# An antibody Fv against structural protein P5

Our target was structural protein P5, or possibly a single domain of it. The site was an exposed loop together with the helices on either side, and the binder was an antibody Fv.

The target sequence: MSIEKLPRGLRNNNPGNIRNNDNVNWLGEVDATNKKDFTFEEFKDRASGYRALLKLLRNYHKLHGCRTIADYIRRWAPEHENNTSGYIIRVSREMQVPTTFVPDPDEKSIMCAMAAAISLVENGVPAIMSEVEAGWDAL

The starting Fv: VH: EVTLKESGPALVKPTQTLTLTCTFSGFSLSELSTAVGWIRQPPGKALEWLANIHSFGLKVYNPSLKNRLTISKDTSKNQVVLTMTNMDPVDTATYYCARIELLSFEVWGQGTMVTVSS VL: DIQMTQSPSSLSASVGDRVTITCLASEDISLYLAWYQQKPGKAPKLLIYAADILQSGVPSRFSGSGSGTDYTLTISSLQPEDFATYYCQQSYAYPWTFGGGTKVEIK

Computed backbone of the complex, before any changes:
Amino acid sequence: MSIEKLPRGLRNNNPGNIRNNDNVNWLGEVDATNKKDFTFEEFKDRASGYRALLKLLRNYHKLHGCRTIADYIRRWAPEHENNTSGYIIRVSREMQVPTTFVPDPDEKSIMCAMAAAISLVENGVPAIMSEVEAGWDAL
Amino acid sequence: EVTLKESGPALVKPTQTLTLTCTFSGFSLSELSTAVGWIRQPPGKALEWLANIHSFGLKVYNPSLKNRLTISKDTSKNQVVLTMTNMDPVDTATYYCARIELLSFEVWGQGTMVTVSS
Amino acid sequence: DIQMTQSPSSLSASVGDRVTITCLASEDISLYLAWYQQKPGKAPKLLIYAADILQSGVPSRFSGSGSGTDYTLTISSLQPEDFATYYCQQSYAYPWTFGGGTKVEIK
């Protein structure tokens, strides 16, 4: 598939569709002079994009007290922008765990599974797990 | 076609450890959104959930039995193994394994009857 | 733990009857409910998942409804092959739990 036919998030190496924020400098972010998307972040490679996604999820737990799948997704996709309940259900179904499940935030396989589920919802295309795991390894 | 089959001993003495193997085909636990669960049913009684194992390695146990249960997988053999320690006559039941899809037990094995008696 | 209370525990019906089985959860399970059919000596078979979605290959005379704590399985016109025991099961929270079952018998 040519890069022009990929979803925007995947063309940007930003599978989480993380928005630009002048107050945050992401590891692996494309230099400001080379950016082509002024709404969403752009990363130099897919691993850097998954790292950013995983870093946000880790921070949701460590800094904001998210515990359940539902907690993470409510913060990730708030109601005023999204069908949050639908998003929670989709992630729960992809992971084959209830929305009340509390993932271990230090367990690579579980957090990568959640990141992969979010990537699927955001982009409509299944994640390549080696790319998600490379993001984790870069944390 | 997805199929699962339970195997293990039909008779176990009290205090012994039960080991059951679920052998399946038509899917793989290397596939991202796949899980297998174990359920038991005492004769004439309701179903009871025991444990789940996910392709990504998560294991979840019924807390009423958690110190007695161990679940593992061998992805290359398409097998899931359940071990239950300290068997008692009240554990006499038919044991099923099932593929989990959409948070439901989508396809079940035929079940294997395990009797616990001296 | 979420308790699932099925009613009735048994019922007698004739071919062609409309049958309704209820399942009450001890707390809101947000449509995380499945229905299974089990015939004597056989493994359970999934009929309905997500409270109201029919599993592939299940006849359209089966339907599910409900929300929150109250769920219903309906068989619109009972057939000879439908005499079985039916179980509900919640997957909203661990431990996953089943109802006590409803046995549907020939009148």

Nobody measured binding here; every structure and outcome was computed. Numbering runs sequentially along each chain. Antibody residues are labelled heavy or light, and all others belong to the target.

At the outset, the heavy chain gathered around target Gln96 in the loop and reached onto the helices. The light chain covered the stretch from target Pro98 to Phe101. Each replacement was made on the template, meaning the best design up to that point.

## The heavy chain around target Gln96

Let's begin with heavy Ala35Asn, in CDR-H1, which was predicted to diminish binding sharply. The alanine had only grazed Gln96, and with asparagine the complex could not be placed reliably. There may have been too little room for a larger, polar side chain.

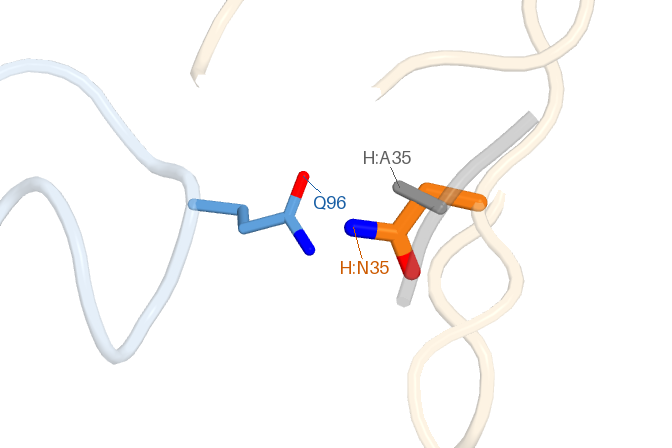
Heavy Ala35Asn beside target Gln96, with the old side chain in gray, the new one in orange and the target in blue. The close-ups each come from a single predicted structure, whose polar contacts are dashed; a bond that most other predictions lack is treated as absent in the text.

With heavy His54Ala, in CDR-H2, the modelled interaction got far weaker. The histidine had hydrogen-bonded to the backbone of Gln96 and rested against Gln96 and Val97. Without it, no trustworthy arrangement emerged, plausibly because a methyl group could supply neither the hydrogen bond nor the ring's surface.

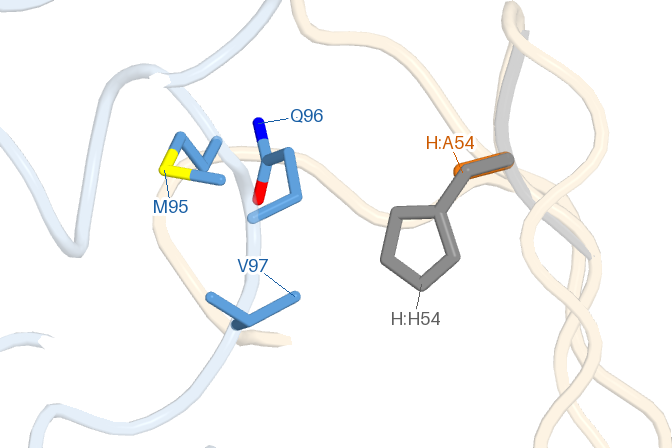
Heavy His54Ala laid onto the earlier design's pose, with target Met95, Gln96 and Val97.

## Along the target loop

Light Tyr32Glu, in CDR-L1, was predicted to boost binding greatly, and this design became the template. The tyrosine had leaned on Thr99, whereas the glutamate found no lasting partner in this structure. Elsewhere, light Trp96 settled against Pro98, and heavy Ser33 lost its hydrogen bond to the Glu94 backbone. Those shifts did not readily explain so large a gain.

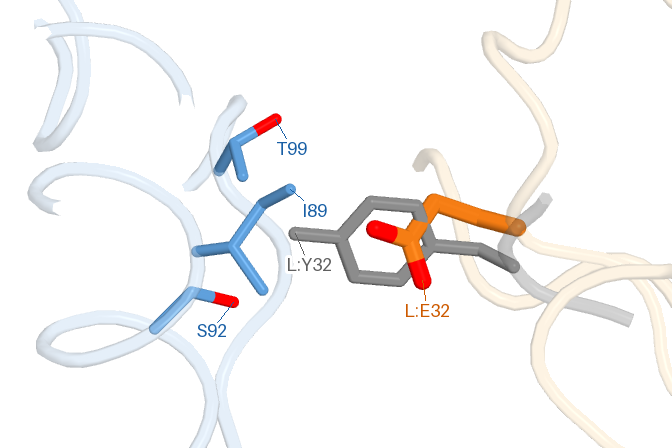
Light Tyr32Glu with target Ile89, Ser92 and Thr99.

Light Tyr94Phe, in CDR-L3, was computed to be unfavorable. Both rings lay against Pro98 and Phe101. The tyrosine's hydroxyl therefore seemed to matter, although no contact showed why.

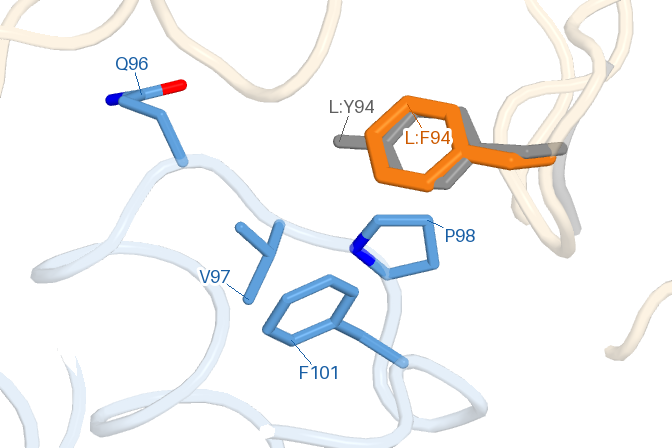
Light Tyr94Phe with target Gln96, Val97, Pro98 and Phe101.

Over in CDR-H2, heavy Leu58Val was expected to hurt. Leucine had reached Phe101, while the shorter valine met Ile110 instead. This suggested that one hydrophobic contact could not simply stand in for the other.

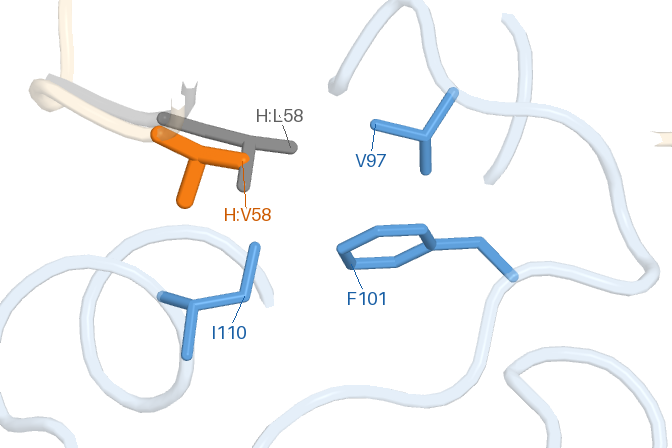
Heavy Leu58Val with target Val97, Phe101 and Ile110.

The modelled interaction got weaker with light Tyr92Met, in CDR-L3. Methionine kept both the backbone hydrogen bond to Thr100 and the packing against it, but heavy Leu103 lost a contact it had made with Arg93 in the template. Perhaps the aromatic ring helped to seat the Fv as a whole.

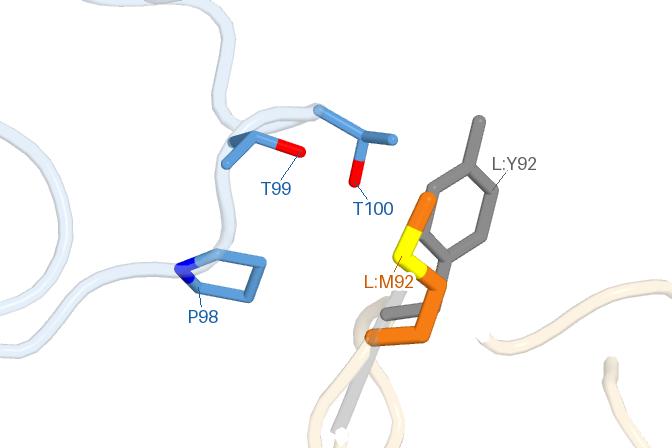
Light Tyr92Met with target Pro98, Thr99 and Thr100.

Heavy Leu103Ser, in CDR-H3, was computed to be strongly unfavorable. Leucine had nestled against Arg93, Gln96 and Val97. Serine preserved only the backbone hydrogen bond to Gln96, and a new contact between heavy Leu102 and Arg93 did not compensate. The likely cost was the nonpolar surface that leucine had buried.

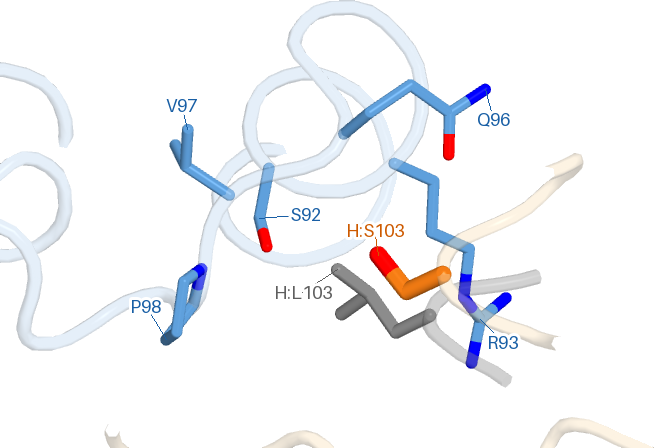
Heavy Leu103Ser with target Ser92, Arg93, Gln96, Val97 and Pro98.

Back in CDR-H2, heavy Leu58Tyr was predicted to diminish binding. Tyrosine kept leucine's contact with Phe101 and added Ile110, and heavy Ala35 drew closer to Gln96. However, light Tyr94 came away from Phe101. Notice that both replacements at heavy 58 cost the Fv a contact with that target ring, which may be why leucine suited the position better.

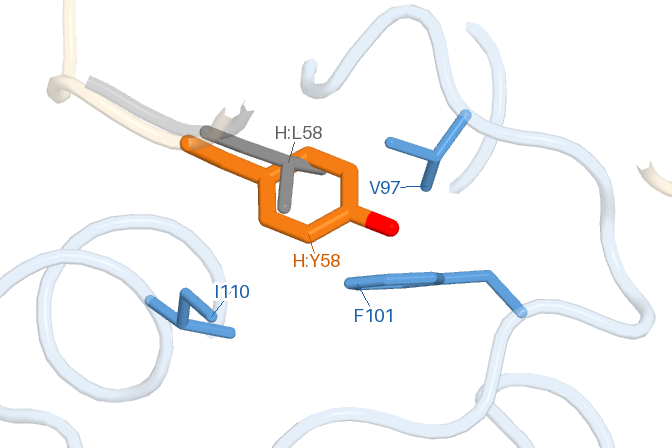
Heavy Leu58Tyr with target Val97, Phe101 and Ile110.

The design carrying light Tyr92Gln was expected to bind more weakly. As with methionine, the backbone hydrogen bond and packing at Thr100 survived, while heavy Leu103 parted from Arg93. Two flexible side chains of different polarity had behaved alike, pointing toward a role for tyrosine's rigid shape.

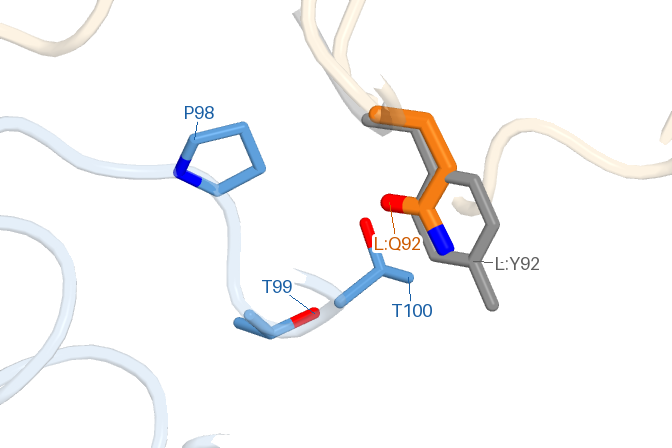
Light Tyr92Gln with target Pro98, Thr99 and Thr100.

## CDR-H3 and the neighboring CDR-L3

Heavy Ile100Tyr, in CDR-H3, made the modelled interaction weaker. Either residue sat against Gln96, but with tyrosine present, heavy Leu103 no longer touched Val97. The bulkier ring may have nudged the antibody loop out of its fit.

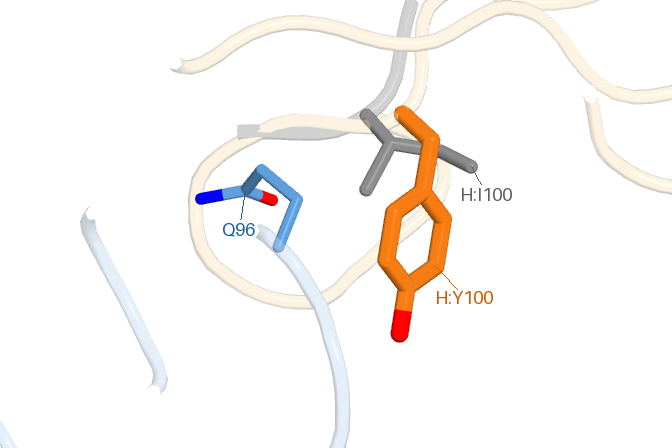
Heavy Ile100Tyr with target Gln96.

Light Ser91Tyr, in CDR-L3, left predicted binding about the same and was not kept. Both side chains merely brushed Pro98. Heavy Ser33 gained hydrogen bonds to Glu94, including its backbone, and heavy Ala35 closed up against Gln96. So extra contacts did not necessarily make a better design.

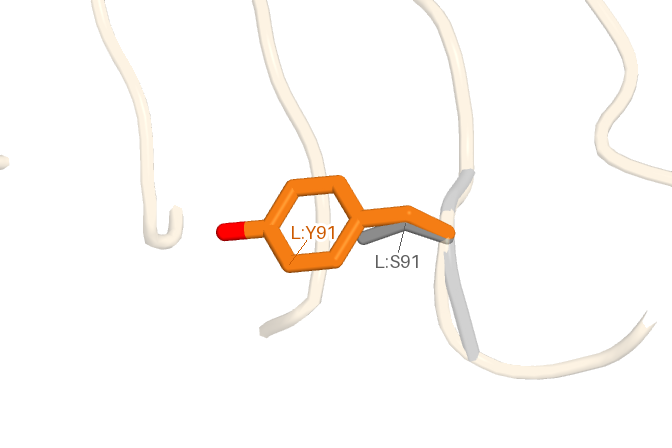
Light Ser91Tyr, with no target residue near enough to draw.

Heavy Leu102Asn, in CDR-H3, was computed to be favorable and joined light Tyr32Glu in the template. In the preceding template, leucine had only skimmed Gln96. Asparagine made a backbone hydrogen bond to it, and heavy Ala35 also came to rest on that glutamine. Because the bond used the main chain, it left the side chain's own contribution unclear.

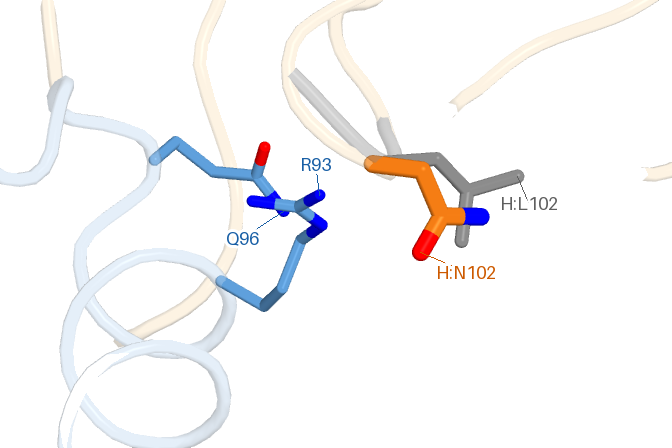
Heavy Leu102Asn with target Arg93 and Gln96.

## The heavy chain against the helices

In CDR-H1, heavy Thr34Asp was expected to help, and it too was carried forward. Neither threonine nor aspartate held a steady contact with the target. Next door, though, heavy Leu32 gained packing against Ala117, and heavy Ser33 formed a backbone-to-backbone hydrogen bond with Glu94. The benefit was probably indirect, through the way CDR-H1 lay against the helices.

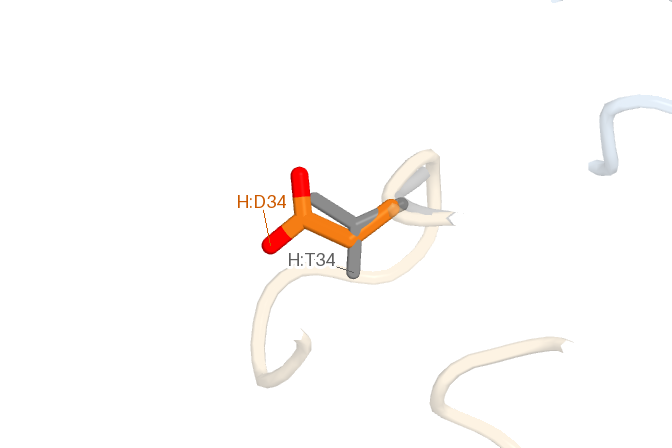
Heavy Thr34Asp, with no target residue near enough to draw.

Heavy Phe56Tyr, in CDR-H2, was computed to be neutral, so the template kept phenylalanine. Both rings touched Met95 and Ala113, and both residues made a backbone hydrogen bond to Ser109. Tyrosine added a hydrogen bond to the Met95 backbone but gave up Ile110, a trade that may have balanced out.

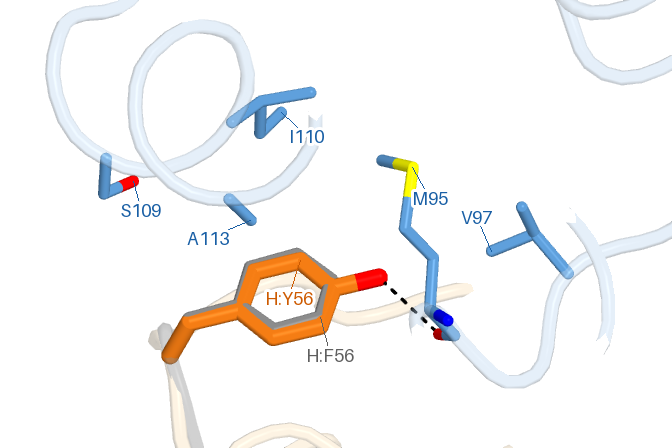
Heavy Phe56Tyr with target Met95, Val97, Ser109, Ile110 and Ala113.

## Beside target Gln96 and Pro98

With heavy Asn102Tyr, the modelled interaction stayed much the same, and asparagine remained in the template. Tyrosine lacked the backbone hydrogen bond to Gln96 and made only glancing contact with Arg93 and Gln96. That bond alone was therefore unlikely to explain asparagine's advantage over leucine.

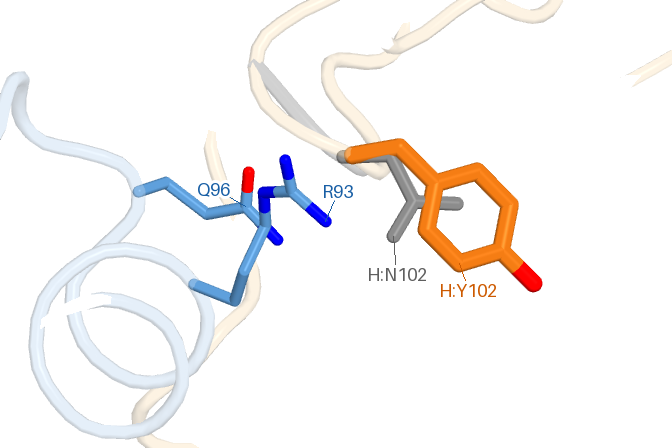
Heavy Asn102Tyr with target Arg93 and Gln96.

Light Ser91Asp was expected neither to help nor to hurt, and the template stood. Aspartate, like serine, scarcely reached Pro98. Small, aromatic and acidic residues had all fared alike here, consistent with a position that hardly engaged the target.

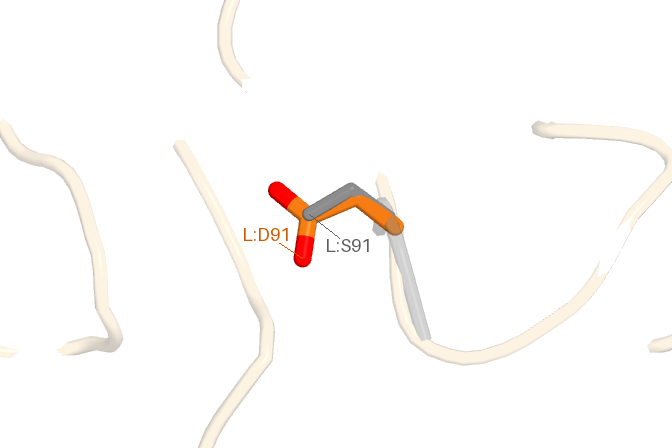
Light Ser91Asp, with no target residue near enough to draw.

## The whole interface

The best design combined light Tyr32Glu, heavy Leu102Asn and heavy Thr34Asp. It was predicted to bind far better than the start, with a confidently modelled interface.

Its sequence: VH: EVTLKESGPALVKPTQTLTLTCTFSGFSLSELSDAVGWIRQPPGKALEWLANIHSFGLKVYNPSLKNRLTISKDTSKNQVVLTMTNMDPVDTATYYCARIENLSFEVWGQGTMVTVSS VL: DIQMTQSPSSLSASVGDRVTITCLASEDISLELAWYQQKPGKAPKLLIYAADILQSGVPSRFSGSGSGTDYTLTISSLQPEDFATYYCQQSYAYPWTFGGGTKVEIK

In this complex, light Glu32 formed a salt bridge with target Arg93. That pairing offered a possible reason for the glutamate's benefit, although it had not been evident when the replacement was first made. Heavy Leu32, initially against Met129, now lay against Glu94, Ala113, Ala116 and Ala117.

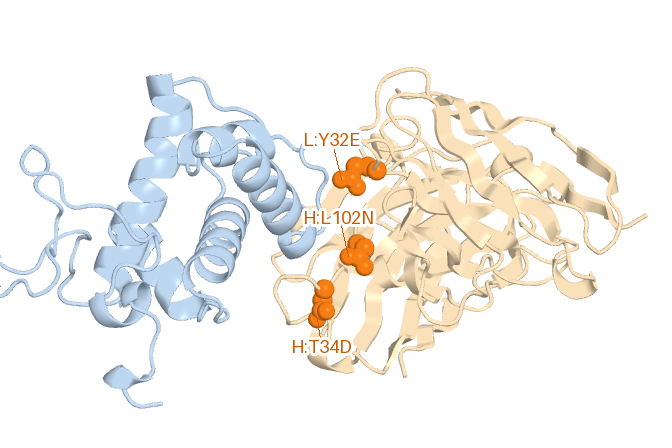
The whole final complex, with the target in pale blue, the binder in pale orange and the side chains that differ from the start as orange spheres.

So what did this target want from a binder? The predictions favored a close fit around target Gln96 and Val97, with a small alanine at heavy 35, a hydrogen-bonding histidine at heavy 54, and aliphatic isoleucine and leucine at heavy 100 and 103. From target Pro98 to Phe101, they preferred tyrosines at light 92 and 94 and leucine at heavy 58. Against the helices, heavy 56 accepted either phenylalanine or tyrosine.

They also favored glutamate at light 32 near target Arg93, aspartate at heavy 34, and asparagine at heavy 102, where tyrosine did about as well. Light 91 tolerated both replacements tried. What the predictions most strongly advised against was putting a larger polar residue at heavy 35, or trimming back the side chains at heavy 54 and heavy 103.